Researcher: The target is rubredoxin from Sutterella: MNDNEVSDDVLPTSLSGSDVSDGLDRLMRARITPEMHMQCKVCWFVYDPEEGLPEFGIEPGTPFNDLPEDWTCPECGHPKASFIPAEGF

The starting minibinder is: SEDWKEYYYYNRRFNRIIREGDATKEEIRELIRELEEFIEKVKKDLVRKIAEQMVAELEEMLS

Modelled complex:
Amino acid sequence: MNDNEVSDDVLPTSLSGSDVSDGLDRLMRARITPEMHMQCKVCWFVYDPEEGLPEFGIEPGTPFNDLPEDWTCPECGHPKASFIPAEGF
Amino acid sequence: SEDWKEYYYYNRRFNRIIREGDATKEEIRELIRELEEFIEKVKKDLVRKIAEQMVAELEEMLS
Repeated sequence: MNDNEVSDDVLPTSLSGSDVSDGLDRLMRARITPEMHMQCKVCWFVYDPEEGLPEFGIEPGTPFNDLPEDWTCPECGHPKASFIPAEGF
Repeated sequence: SEDWKEYYYYNRRFNRIIREGDATKEEIRELIRELEEFIEKVKKDLVRKIAEQMVAELEEMLS
């Protein structure tokens, strides 16, 4: 029996399960709107969906959530997880 | 957008200063001066707010 199986307990007291991780990811993505500017917290590069990144093959109008999951900041190389909504939200 | 293109120019200079740490105080003061001029002309509030944060960080490096 694995300890991550919460079948013995309906309480979600353990947050290490895959269902919890998926739920947190969905909540974080749901807070990102299609027009939202996203800022790399490492280098402060800002992704503006209206502009896109045409030089990297990302069309204007591409929401941040539509960027490939393996997309990285063009300035510093950090992943999408390093981005937060830009200040002024 | 011209505001964002100009922002990215300053953002690259800012990151070089932060990451490499070899900029002279004069180079830092010059970037601050340019950013303050940019802040006066930029129309997008978000761009202005982030540029102002850059100035604050650079000023802290001078002190």

Modeller: All structures and outcomes here are computed predictions, not laboratory measurements.

Researcher: Is predicted binding gained or reduced with R12A/F14Y in the binder?

Modeller: Reduced. Arg12 forms a salt bridge with target Glu75, and Phe14 rests against target Trp44. Alanine removes the charge and tyrosine adds a polar hydroxyl. Either could hurt, but the mutant cannot be placed reliably on the target.

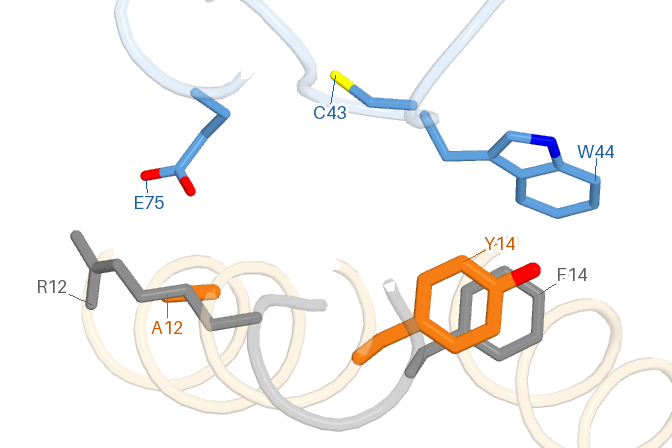
R12A/F14Y near target Cys43, Trp44 and Glu75, with old side chains gray, new ones orange and target residues blue. Here and below, any dashes link polar atoms that lie close in one sampled model; the text goes by what most predictions agree on, which may be fewer bonds.

Researcher: Explain what S1Q/M54F does to binding.

Modeller: It impairs predicted binding. Ser1 makes a backbone hydrogen bond with target Glu51, and Met54 lies against target Trp44. A rigid ring may fit worse than flexible methionine, though the mutant's position is uncertain and neither mutation is isolated.

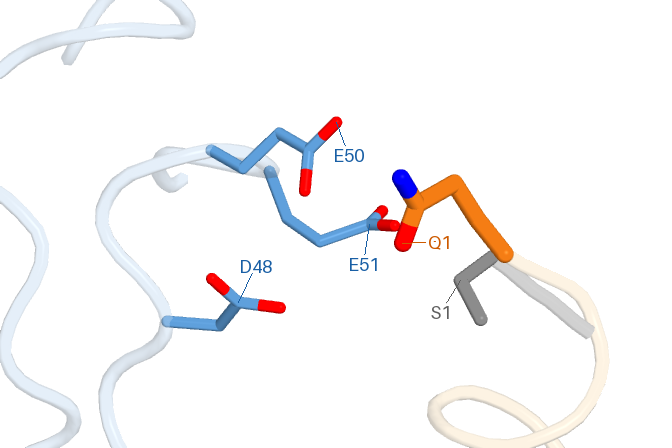
S1Q overlaid on the parent's pose, near target Asp48, Glu50 and Glu51.

Researcher: Briefly: W4N/N15M and binding?

Modeller: Essentially no predicted effect, so the parent sequence stays. Asn4 loses tryptophan's packing against target His37, Val46 and Asp48, but hydrogen-bonds to Asp48 and Glu51. Met15 still touches target Cys43, without the hydrogen bond to its backbone. New contacts elsewhere, including a salt bridge from binder Lys44 to target Asp48, may compensate.

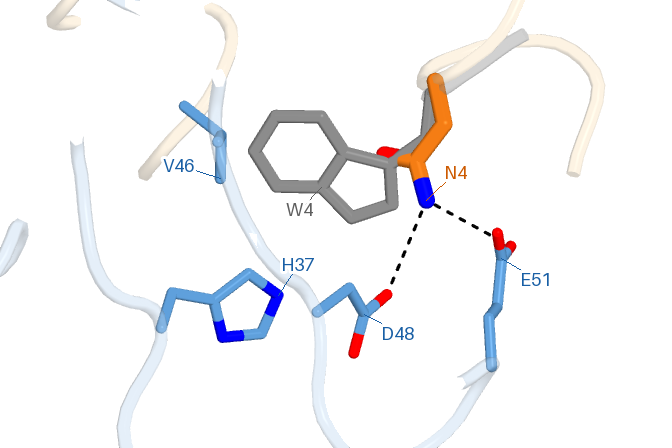
W4N beside target His37, Val46, Asp48 and Glu51.

Researcher: Would F14L/R19A likely compromise the binder's hold?

Modeller: Yes, the predicted hold is far worse, with no dependable placement. Arg19 only grazes target Glu75, so losing Phe14's aromatic ring against target Trp44 seems the likelier cause, though the pair leaves that unresolved.

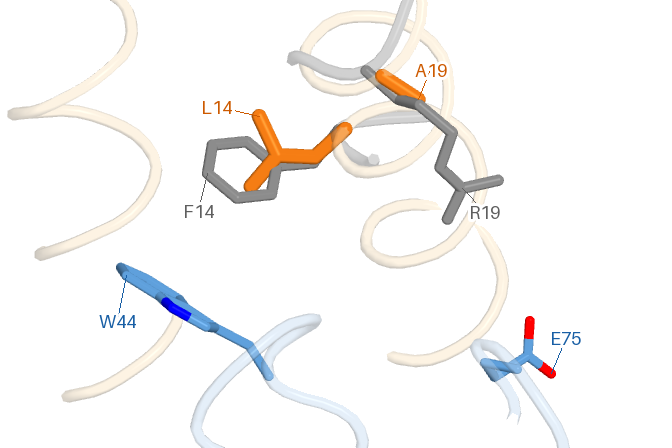
F14L/R19A overlaid on the parent's pose, near target Trp44 and Glu75.

Researcher: Which direction does binding move with E30L?

Modeller: It stays about flat in the prediction, and the mutation is not kept. Position 30 sits on the binder's second helix, where neither side chain makes lasting contact with the target.

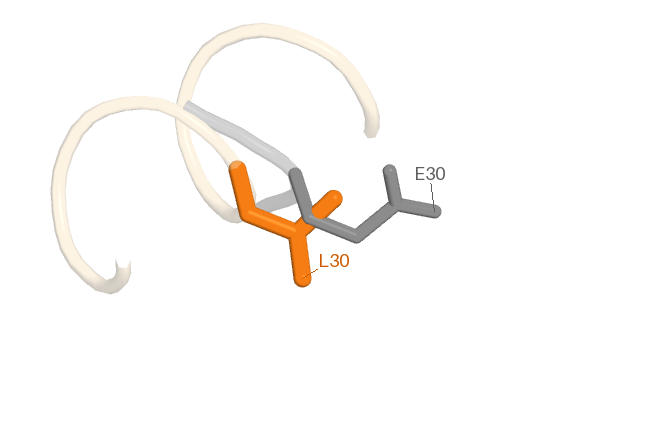
E30L, with no target residue close enough to draw.

Researcher: Is binding gained or reduced with W4F?

Modeller: Reduced, the model predicts, leaving the pose uncertain. Phenylalanine is smaller than Trp4 and lacks the ring NH that hydrogen-bonds to target Asp48. Since the earlier Asn4 mutant keeps a bond to Asp48, a donor may matter more here than aromaticity.

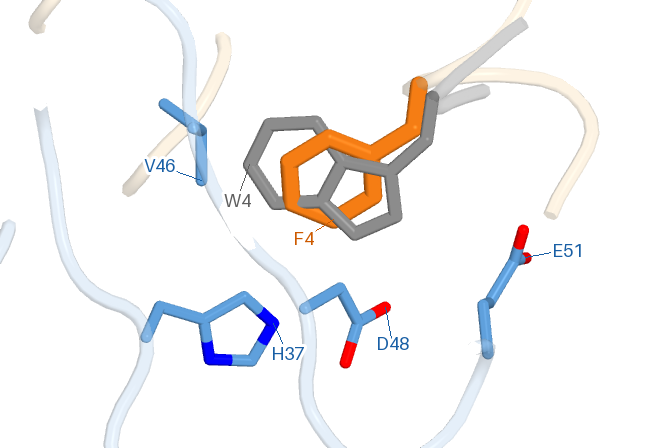
W4F beside target His37, Val46, Asp48 and Glu51.

Researcher: Explain what E52R/E59R does to binding.

Modeller: It leaves predicted binding about unchanged. Neither third-helix position engages the target steadily, before or after the charge reversal. The parent sequence is still the starting design.

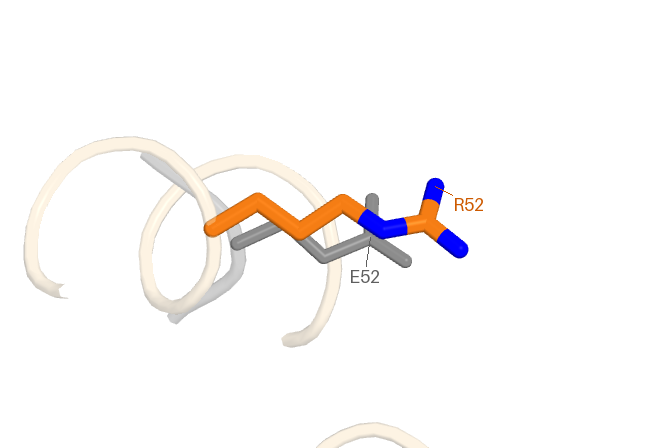
E52R, with no target residue close enough to draw.

Researcher: Briefly: Y8R/Q53R and binding?

Modeller: A large predicted improvement, making this the parent sequence. Arg8 still lies against target Phe45 but loses tyrosine's hydrogen bond to the Val46 backbone. Arg53 keeps contact with target Trp44, adds Phe89 and loses a hydrogen bond to Glu87. Binder Asn11 now also meets Trp44. Arginine plausibly suits this acidic target by combining positive charge with a long chain for packing, but neither mutation can be credited alone.

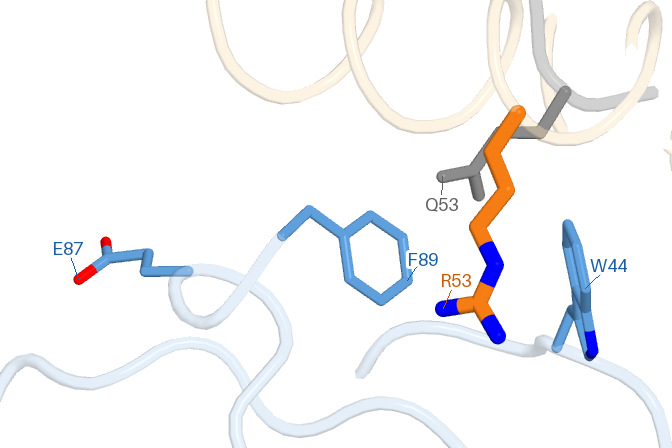
Q53R beside target Trp44, Glu87 and Phe89.

Researcher: Would R8V/R12H likely compromise the hold?

Modeller: Yes, severely, according to the prediction. Val8 loses contact with target Phe45, and His12 only brushes target Glu75, where Arg12 forms a salt bridge. Both replacements probably lack the reach and charge these first-helix positions use.

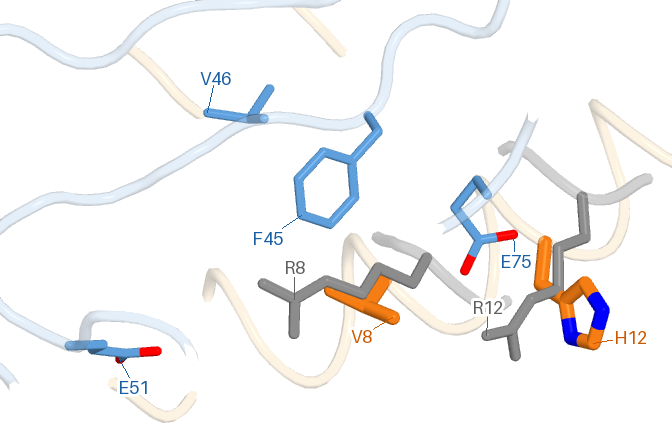
R8V/R12H near target Phe45, Val46, Glu51 and Glu75.

Researcher: Which direction does binding move with R19Y/L46R?

Modeller: Sharply downward in the model. Tyr19 gains packing and a hydrogen bond at target Val42. Arg46 loses leucine's contact with target Ala86 but adds a hydrogen bond to His37 and a salt bridge to Glu87. These contacts don't readily explain the drop; partly burying a charge at binder position 46 may be costly.

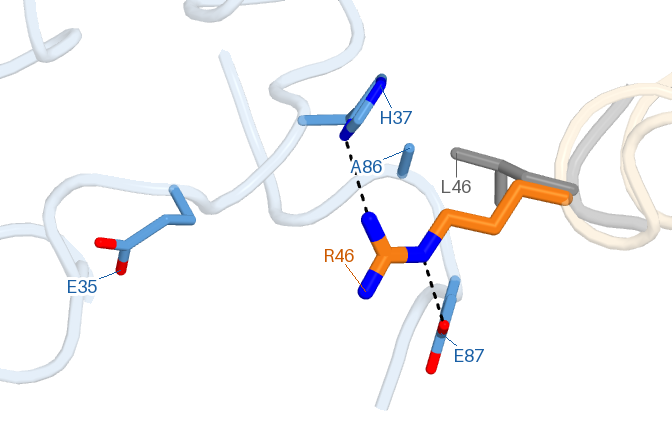
L46R beside target Glu35, His37, Ala86 and Glu87.

Researcher: Is binding gained or reduced with S1L/Y7R?

Modeller: Predicted binding is greatly reduced, and no trustworthy pose emerges. Tyr7 hydrogen-bonds to the backbone of target Trp44 and leans on Val46, a geometry arginine may not reproduce. Ser1's backbone bond with target Glu51 should depend less on the side chain, but S1L could contribute.

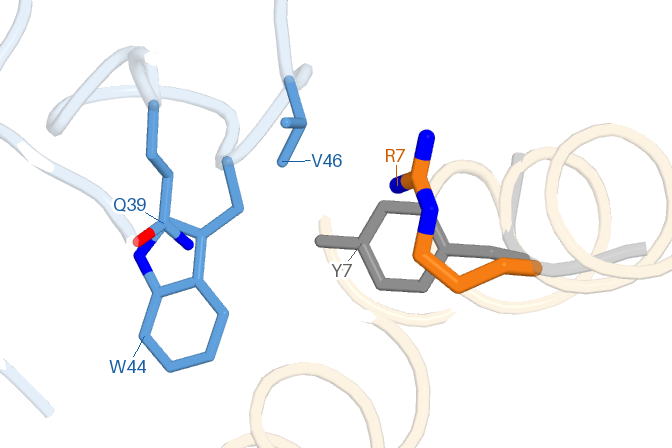
Y7R overlaid on the parent's pose, near target Gln39, Trp44 and Val46.

Researcher: Explain what W4E/K49R does to binding.

Modeller: It strongly impairs modelled binding. Glu4 hydrogen-bonds to target His37 but replaces tryptophan's bond to Asp48 with a negative charge beside Asp48 and Glu51, suggesting repulsion. Binder Phe14 also loses contact with target Trp44, while Arg49 merely skims target Glu87 and Phe89.

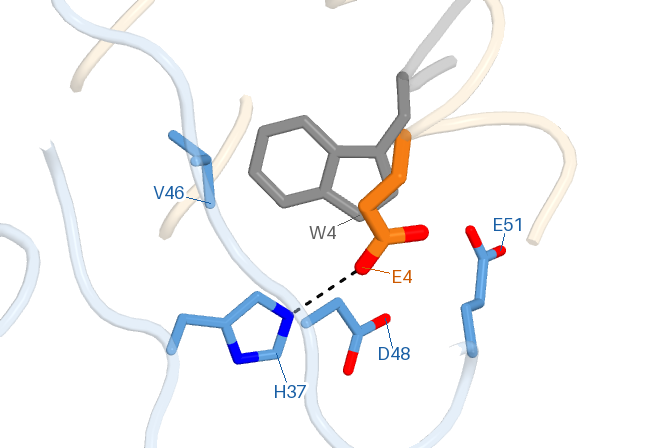
W4E beside target His37, Val46, Asp48 and Glu51.

Researcher: Briefly: E2R/I50V and binding?

Modeller: Predicted binding improves, and both mutations join the parent sequence. Binder position 2 has no stable target contact either way. Ile50 lightly touches target Gln39, Trp44, Val46 and Ala86; Val50 reaches only Gln39 and Ala86. The contacts don't explain the gain, though a more positive binder may suit the acidic target.

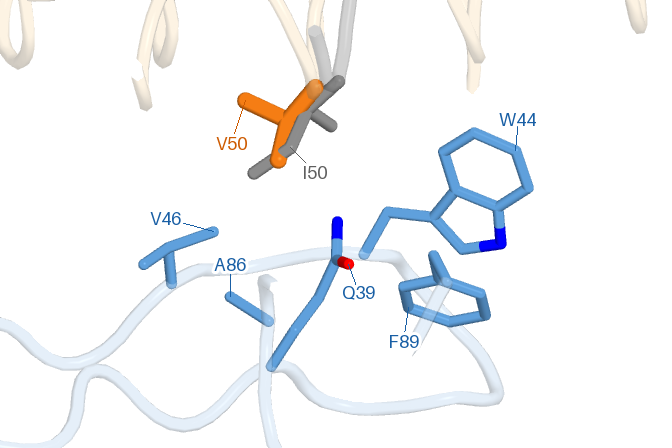
I50V near target Gln39, Trp44, Val46, Ala86 and Phe89.

Researcher: Would L46I/M54K likely compromise the hold?

Modeller: Yes, the expected hold is much poorer, and the mutant's placement is unclear. Leu46 nestles against target His37, Ala86 and Glu87, while Met54 now only grazes target Trp44. Altered branching or the new charge could be responsible.

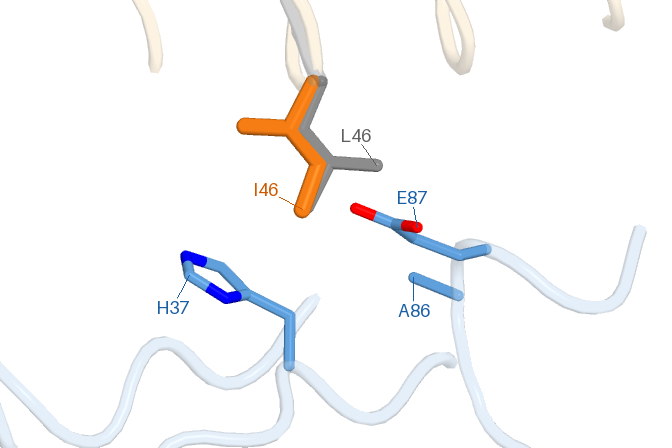
L46I overlaid on the parent's pose, near target His37, Ala86 and Glu87.

Researcher: Which direction does binding move with L46I alone?

Modeller: Upward in the prediction, so it enters the parent sequence. Ile46 keeps leucine's partners, perhaps with a better fit. Binder Lys44 gains a salt bridge to target Asp48, while binder Glu57 loses contact with target Trp44. This points to M54K as the previous mutant's problem, possibly because lysine disturbs nonpolar packing.

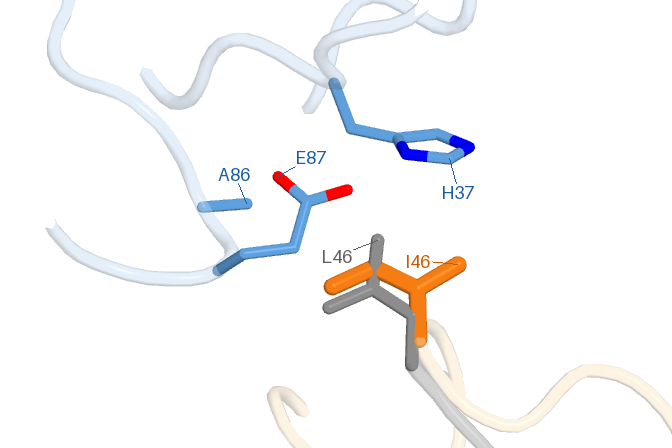
L46I beside target His37, Ala86 and Glu87.

Researcher: Is binding gained or reduced with Y7L/I46Y?

Modeller: Greatly reduced in the model, without a settled pose. Leu7 cannot make tyrosine's hydrogen bond to the target's Trp44 backbone, and Tyr46 may be too bulky against target His37, Ala86 and Glu87. Their effects cannot be separated, and neither is kept.

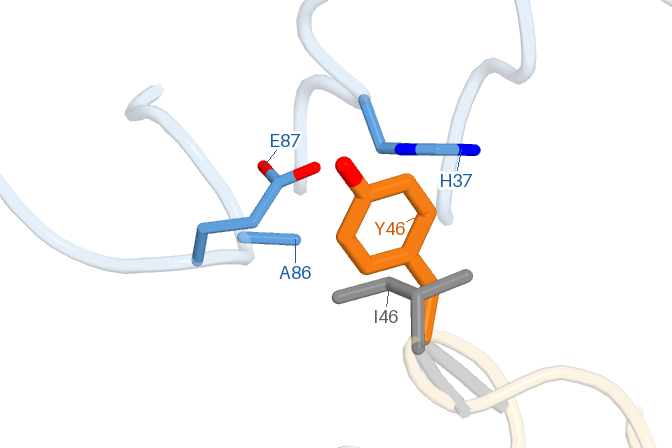
I46Y overlaid on the parent's pose, near target His37, Ala86 and Glu87.

Researcher: Which design is best overall?

Modeller: The one carrying E2R/Y8R/L46I/I50V/Q53R, with a confidently modelled interface and far better predicted binding than the start: SRDWKEYRYYNRRFNRIIREGDATKEEIRELIRELEEFIEKVKKDIVRKVAERMVAELEEMLS

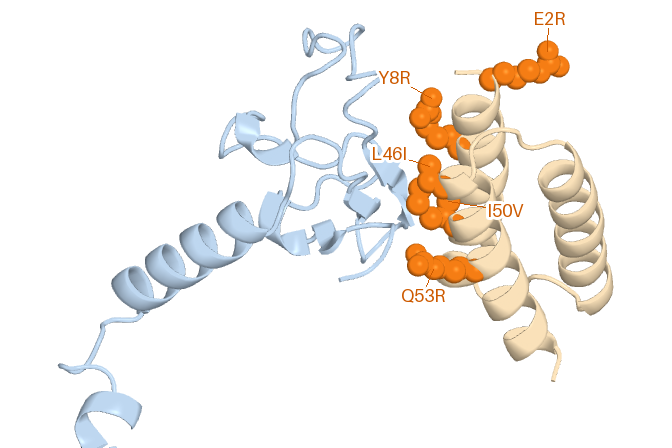
The final complex, with the target pale blue, the binder pale orange and side chains that differ from the start as orange spheres.

Researcher: What does this target want from a binder?

Modeller: The predictions favor a first helix that combines packing with hydrogen bonds. That means a donor such as Trp4 facing target Asp48, Tyr7 bonding to the target's Trp44 backbone, and Asn11 and Asn15 bonding to its Cys43 backbone, although one mutant tolerates Met15. Binder Phe14 and Arg8 cover target Trp44 and Phe45, respectively, and binder Arg12 pairs with target Glu75.

Further along the binder, they favor Lys44 beside target Asp48 and Glu51, an aliphatic residue at 46, preferably isoleucine, against target His37, Ala86 and Glu87, and Arg53 against target Trp44.

They disfavor phenylalanine at binder position 4 and probably lysine at 54. Paired mutations also caution against an acid at 4, replacing Tyr7 or Phe14, shortening Arg8 and Arg12, and arginine or tyrosine at 46. Positive charge appears useful only in particular places: adding it at 52 and 59 brings no predicted gain.